A surface built largely from loops, with aromatic and aliphatic side chains interspersed among charged and polar ones, poses a chemical problem: a binder must cover the nonpolar parts while compensating any polar group it separates from water. The target here is serine acetyltransferase from Flavobacteriaceae, and the binder is a 112-residue nanobody. All structures and changes in binding come from computational modelling of the interface, and none is measured.

Target sequence: MLTILNIIKDDLNSLSRNSFKNKILNLFFNRSFALTLNYRLGNHFQKKRNFLNNLFILILKKKQLKNFGCDISYTAEIGKNISFPHPIGIVIGNNVKIKDNVKIWQNVTIGSKGKLQKEYPVINSNVKIFTSAQVIGNIYIGDNTIIGASSLVITDLPSNSIAYGVPAKFKINENS

Starting nanobody: EVQLVESGGGLVQAGGSLRLSCVASGITGFKDAQAWYRQPPGNERDWVATIRDGSTTYADSVKGRFTVSRDNAKNTLYLQMNSLEPEDTATYYCWDRYYDIWGQGTLVTVSS

Predicted starting complex, target first:
């Protein structure tokens, strides 16, 4: 319980640049924070399944779909300071792992290849995933990687990659 | 400290074979996945092959000619390259997914 509150506080602080006025504004009006809070609460209730928590999960999922058009799985594990600059049309599949300080633009899909296998994407820290990119399969996205708009990423991207295209190719940015 | 060191590159005639090695130091055994990439002169780095958990996958351009394997006892990743063509000329790199590190590369030149 205290851990989720600290994560939510960190999410709010990262958006607010430590200004108290901005913290109040973001708490009530920032849509990226609203989507993040929905995910954090659903993920919290997902970890202890009982009748009341299952009811909360259903309500939260309905709100996520209705208010944002997003489908972020509550079994995904998302680290600190996630940011959704345009929280619209985002799909994050079951058991996807996303580390800290990741930014995810609109209409991004992150998930498995649609098989019954338990192998899902792992998105490392400080990754930026631009509009309409797709990250599909048992793949690793290394720290500080940039995935360009409309890219189809179906192979591993090492740390400090800049990736574009369908299927994506990459180059290493050694100055990151 | 974990390091990868490639070896086995060199000059070979078209149609020939070469076996590359990538020795990992500072590990207690390979974890997750390892891969070979190559960078032709003046071009971007391209994926060649990946091995993980007893499965292998290959880029279309090398299927049937290249075989990736690993020897966990020796902490060594291998790339067996057969039926080499001049288009296979590149610097070959190994990459370890668990540690997210690269080796220094080994140059393969295929002459016609």
């Amino acid at each position: 319980m205290l851990t989720i509150l600290n994560i939510i506080k960190d999410d709010l602080n990262s958006l607010s640049r430590n200004s108290f006025k901005n913290k109040i504004l973001n708490l009530f009006f920032n849509r990226s924070f609203a989507l993040t809070l929905n995910y954090r609460l659903g993920n919290h209730f997902q970890k202890k399944r009982n009748f009341l928590n299952n009811l909360f999960i259903l309500i939260l999922k309905k709100k996520q779909l209705k208010n944002f058009g997003c489908d972020i799985s509550y079994t995904a594990e998302i680290g600190k300071n996630i940011s959704f600059p345009h929280p619209i049309g985002i799909v994050i599949g079951n058991n996807v792992k996303i580390k800290d300080n990741v930014k995810i633009w609109q209409n991004v899909t992150i998930g498995s290849k649609g098989k019954l296998q338990k192998e899902y994407p792992v998105i490392n820290s400080n990754v930026k995933i631009f509009t309409s990119a797709q990250v599909i399969g048992n793949i690793y996205i290394g720290d500080n990687t940039i995935i360009g708009a409309s890219s189809l990423v179906i192979t591993d991207l090492p740390s400090n990659s800049i990736a574009y295209g369908v299927p994506a190719k990459f180059k290493i940015n050694e100055n990151s | 400290e974990v390091q990868l060191v490639e070896s086995g590159g060199g000059l070979v005639q078209a149609g020939g074979s070469l076996r590359l090695s990538c020795v990992a130091s500072g590990i207690t055994g390979f974890k997750d996945a390892q891969a070979w990439y190559r960078q032709p002169p003046g071009n971007e780095r391209d994926w060649v092959a990946t091995i993980r958990d007893g499965s292998t996958t290959y880029a279309d351009s090398v299927k049937g000619r290249f075989t990736v394997s690993r020897d966990n006892a020796k902490n060594t990743l291998y790339l067996q390259m057969n039926s080499l063509e001049p288009e296979d000329t590149a610097t070959y790199y190994c990459w370890d997914r668990y540690y997210d590190i690269w080796g220094q590369g080994t140059l393969v030149t295929v002459s016609s």

Numbering runs sequentially along each chain and follows no antibody scheme. Each round mutates the best binder so far, called the template.

Initially, the binder's CDR3 places W95 against target Y140, D156 and P158. Binder R97 hydrogen-bonds to target N138 and forms a salt bridge with D156, while binder D100 hydrogen-bonds to target Y140 and S159. Framework residues Y37 and W102 rest on target F170.

## Round 1

With R52→Q/D100→S, the binder is predicted to hold the target much more loosely. No reliable pose emerges. Binder R52 only grazes target N138 in the template, so weakening the hydrogen bonds from D100 is a plausible cause, although the mutations cannot be separated.

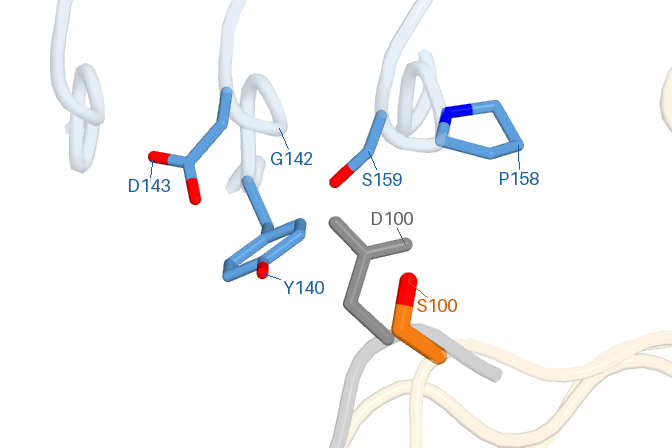
D100→S near target Y140, P158 and S159, with the old side chain gray, the new one orange and target residues blue. In every panel, a dashed line is a polar contact in that particular model; only those that persist from model to model count as bonds in the text.

## Round 2

For R97→F/Y98→Q, the modelled interface binds far better, and this variant becomes the template. Binder F97 gives up arginine's polar contacts and lies against target Y140, G142, L157 and P158, a largely nonpolar patch that plausibly suits a flat ring. Position 98 makes no lasting contact before or after, though an indirect contribution remains possible.

The pose also shifts. Target Y140 gains a hydrogen bond from binder D32 and packing from A33, while losing its contacts with binder W95 and D100.

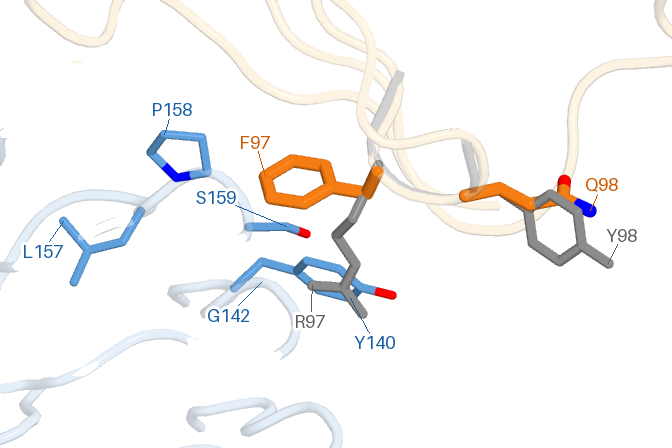
R97→F/Y98→Q near target Y140, G142, L157 and P158, with the old binder laid onto the new pose.

## Round 3

Introducing D32→I/R52→M/W95→Y brings a steep decline in predicted binding. The complex cannot be modelled with confidence. In the template, binder D32 hydrogen-bonds to target Y140 and R52 to target N138, and neither isoleucine nor methionine is a good substitute for such polar groups. Tyrosine also offers a smaller ring to target P158 and S159.

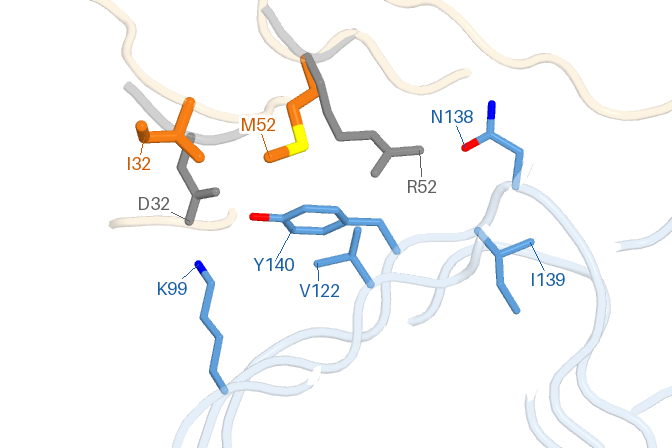
R52→M and D32→I near target N138, I139 and Y140, with the variant laid onto the template's pose.

## Round 4

The computed affinity of R52→L/F97→Y falls well below the template's. No convincing arrangement is found. Leucine at binder position 52 cannot hydrogen-bond to target N138, whereas tyrosine preserves the ring at 97, which makes the loss of arginine the likelier cause.

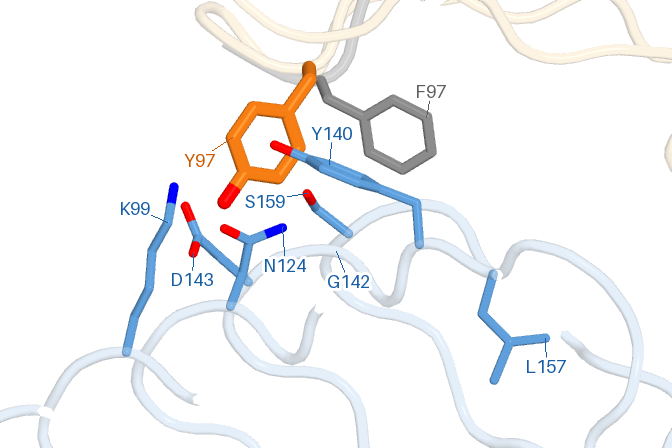
F97→Y near target Y140, G142 and L157, with the variant laid onto the template's pose.

## Round 5

The T50→V/S55→D/F97→I variant is expected to bind much less tightly than the template. Its placement is uncertain. Valine removes the binder hydroxyl that bonds to target D156, and isoleucine replaces the flat ring beside target Y140 with a branched chain. Either could matter, as could the new charge at binder position 55, previously without steady contact.

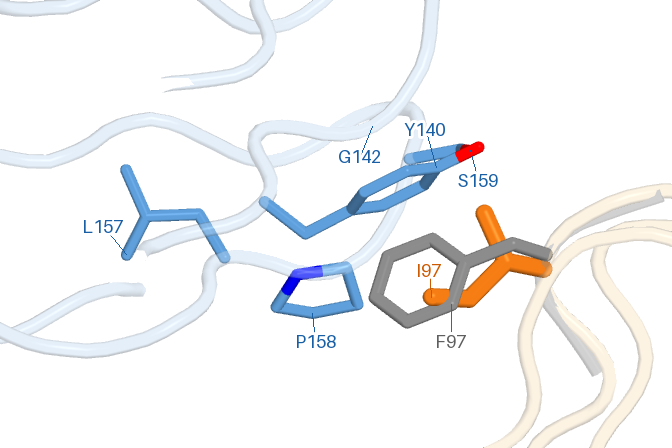
F97→I near target Y140, L157 and P158, with the variant laid onto the template's pose.

## Round 6

The predicted affinity conferred by F97→M/D100→Y trails the template's by a wide margin. The model settles on no dependable pose. Flexible methionine may cover target Y140 and P158 less well than a ring, and tyrosine displaces the binder carboxylate that hydrogen-bonds to target S159.

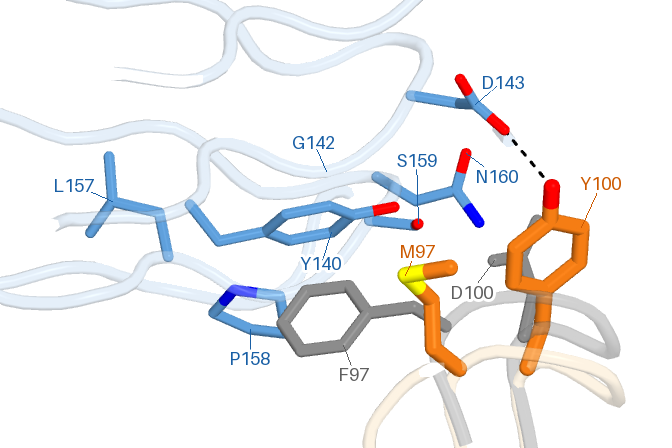
F97→M/D100→Y near target Y140, D143, P158 and S159.

## Round 7

With D32→Y/S55→W, the binder is predicted to hold the target more loosely. Binder W55 gains packing against target E119 and N138, and framework R45 reaches target F170. However, binder Y32 loses aspartate's hydrogen bond to target Y140 and finds no stable replacement, a cost that may outweigh the added surface.

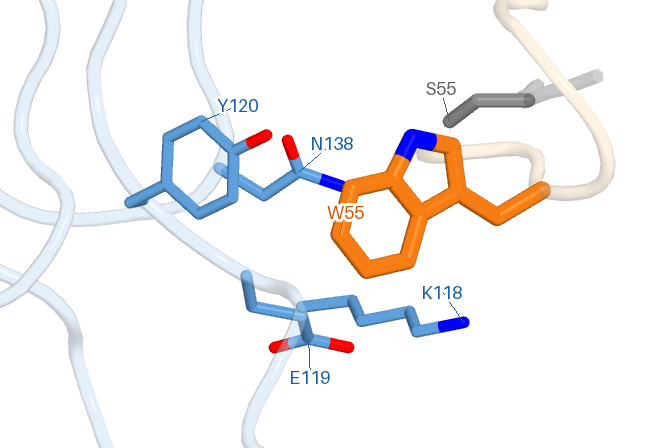
S55→W near target E119, Y120 and N138.

## Round 8

For T57→Y/D100→K, the modelled interface binds far better, and both mutations enter the template. Binder Y57 keeps threonine's contact with target N138 and extends to E119. Binder K100 exchanges a hydrogen bond to target S159 for packing on S159 and D143, and forms a salt bridge with D143. Placing a positive charge where a negative one lay near this aspartate is a plausible source of the gain, though Y57 may share the credit.

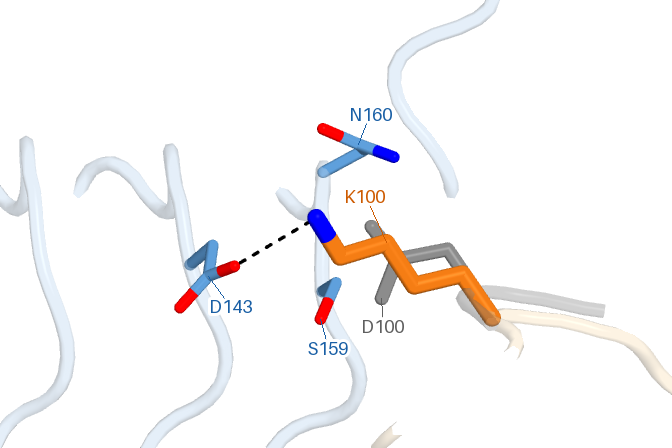
D100→K near target D143, S159 and N160.

## Round 9

Introducing A33→S/R52→K/K100→L produces a large drop in expected binding. No trustworthy pose remains. Leucine cannot sustain the salt bridge to target D143. The binder's packing on target Y140 may also suffer, since serine is more polar than alanine, and lysine lacks arginine's flat guanidinium group.

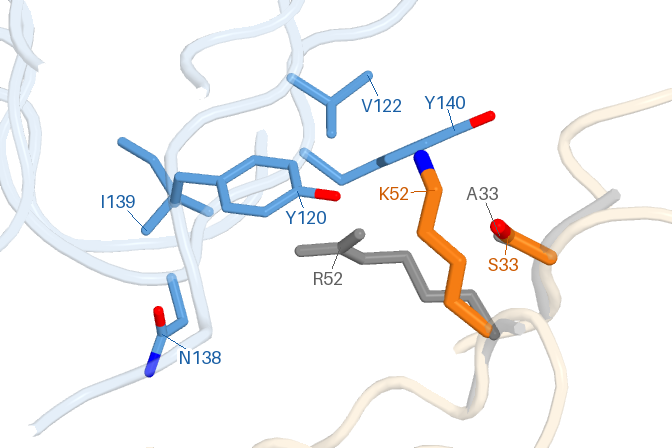
R52→K and A33→S near target N138, I139 and Y140, with the variant laid onto the template's pose.

## Round 10

The computed affinity of R52→M/F97→V/K100→V lies far below the template's. The binder cannot be placed reliably. It loses the arginine and the ring that contact target Y140, together with the charge facing target D143, so no single cause can be assigned.

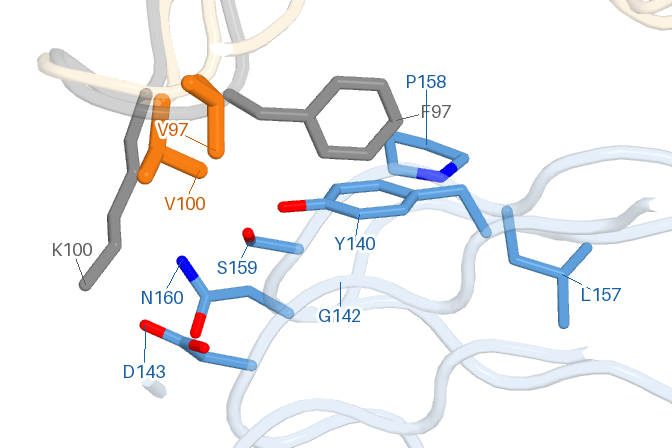
F97→V and K100→V near target Y140, D143 and P158, with the variant laid onto the template's pose.

## Round 11

The R52→A/W95→F/K100→N variant is expected to bind much less tightly than the template. Its pose is unresolved. Alanine removes most of the binder side chain lying on target Y140, and neutral asparagine cannot form a salt bridge with target D143. Phenylalanine keeps a ring available for target P158 and seems the mildest change.

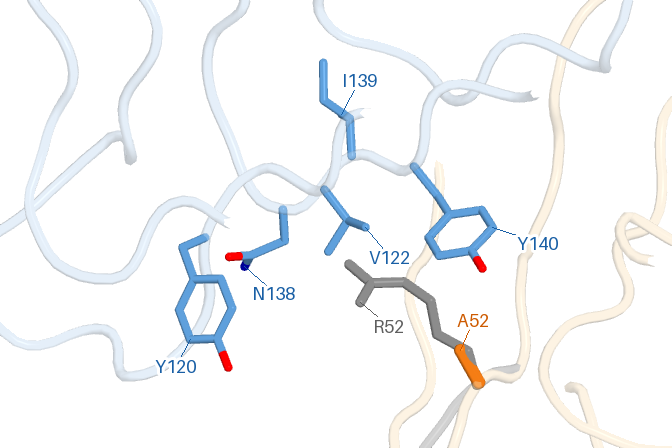
R52→A near target N138, I139 and Y140, with the variant laid onto the template's pose.

## Round 12

The predicted affinity conferred by T50→S/W95→F/F97→Y exceeds the template's, and all three mutations are carried forward. Binder S50 keeps the hydrogen bond to target D156, and F95 still covers target P158 and S159. Binder Y97 retains its packing and adds a hydrogen bond to the backbone of target L157.

Binder R52 now bonds to the backbone of target N138 and forms a salt bridge with D156. These gains apparently outweigh losses that include binder Y37's bond to the target D156 backbone and Y57's contact with target E119. The result also suggests that Y97 and F95 were not the main liabilities in rounds 4 and 11.

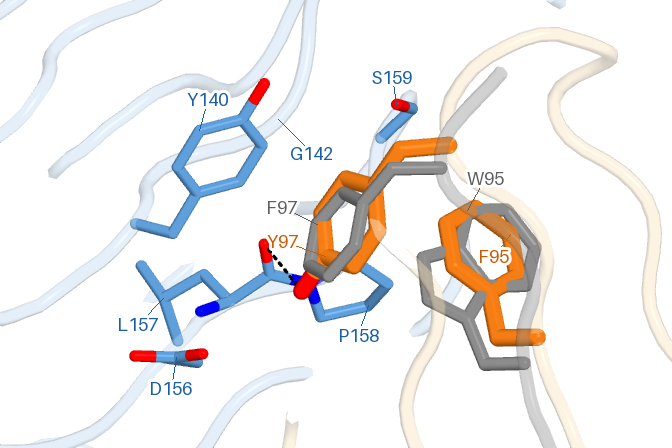
F97→Y and W95→F near target Y140, L157, P158 and S159.

## Round 13

With R52→Y/Y57→S/Y97→L, the binder is predicted to hold the target much more loosely. It adopts a different pose. Binder Y52 moves to target D156–P158 and F170, S57 to target K169 and F170, and L97 to target N160 and I172. All three abandon the target's N138–Y140 stretch, and their new contacts appear to be poor compensation.

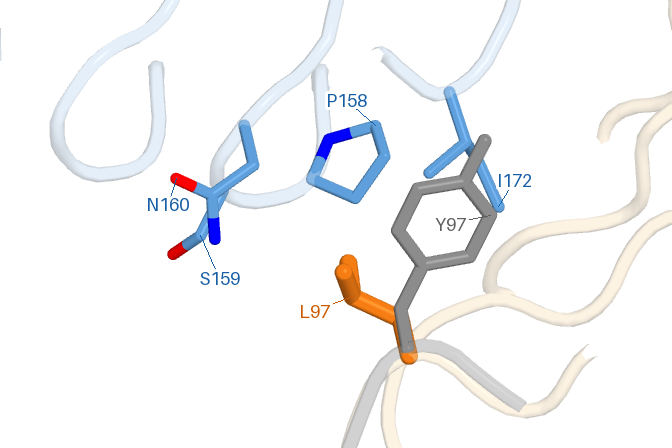
Y97→L near target P158, N160 and I172, with the old binder laid onto the new pose.

## Round 14

For F95→E/K100→S, the modelled interface binds far worse. Both new binder residues hydrogen-bond to target S159, but the salt bridge to target D143 disappears and a carboxylate replaces the ring against nonpolar P158. Binder D32 also loses its bond to target Y140. Extra hydrogen bonds to S159 seem unable to repay these costs.

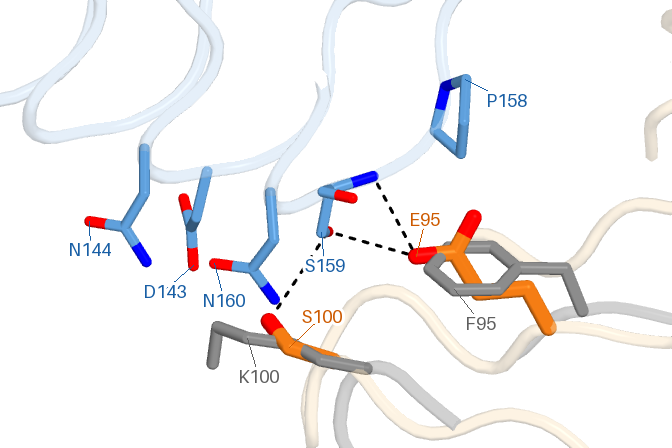
K100→S and F95→E near target D143, P158 and S159.

## Round 15

Introducing D32→Y/A33→L lowers predicted binding. Binder L33 rests on target Y140 as alanine did, but Y32 again forfeits the hydrogen bond to that residue. The parallel with round 7 points to position 32, although neither round changes it alone.

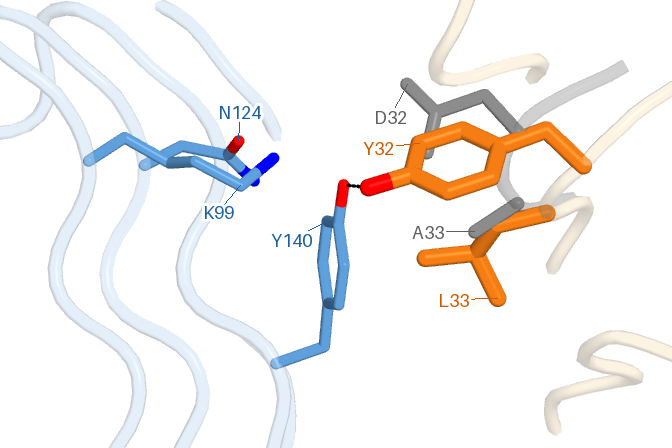
A33→L and D32→Y near target K99, N124 and Y140.

## Round 16

The computed affinity of S50→A/F95→L is below the template's. Lacking a hydroxyl, binder A50 only brushes target D156, while L95 keeps contact with target P158 but loses S159. Binder Y97 gains a hydrogen bond to target D156 but leaves G142, and binder D32 and A33 lose their contacts with target Y140. The smaller side chains may let the interface settle less favorably.

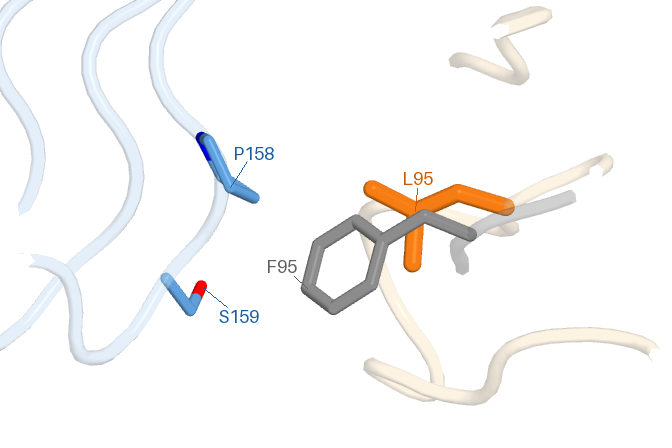
F95→L near target P158 and S159.

## What the site asks of a binder

The best design is that of round 12, which has a confidently modelled interface and is predicted to bind far better than the start. It carries T50→S/T57→Y/W95→F/R97→Y/Y98→Q/D100→K.

Final nanobody: EVQLVESGGGLVQAGGSLRLSCVASGITGFKDAQAWYRQPPGNERDWVASIRDGSTYYADSVKGRFTVSRDNAKNTLYLQMNSLEPEDTATYYCFDYQYKIWGQGTLVTVSS

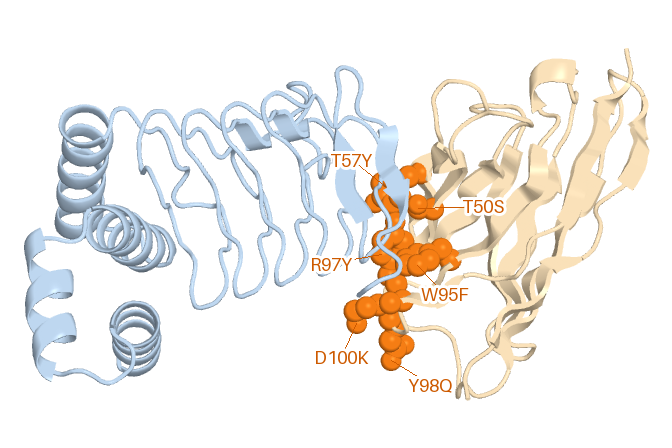
The final complex, with the target pale blue, the binder pale orange and side chains that differ from the start as orange spheres.

Because every round combines mutations, preferences at single positions remain inferences. The predictions favor aromatic rings in CDR3: phenylalanine at binder position 95 over target P158 and S159, and tyrosine at 97, covering target Y140 through P158's side of the patch, including G142, and bonding to the L157 backbone.

Around these rings, they favor matched polar partners on the binder: D32 for target Y140, a small hydroxyl at 50 and arginine at 52 for target D156, and lysine at 100 for target D143. Binder A33 supports target Y140, and Y57 meets target N138. The unchanged framework extends the interface, with Y37, R45 and W102 on the patch formed by target P158, F170 and I172, W47 on T155 and D156, and D46 paired with K169.

The predictions disfavor replacing binder R52, since every variant that does so declines sharply. They also argue against aliphatic residues at 97, leucine or glutamate at 95, bulky substitutes for D32, and removal of the hydroxyl at 50 or the positive charge at 100.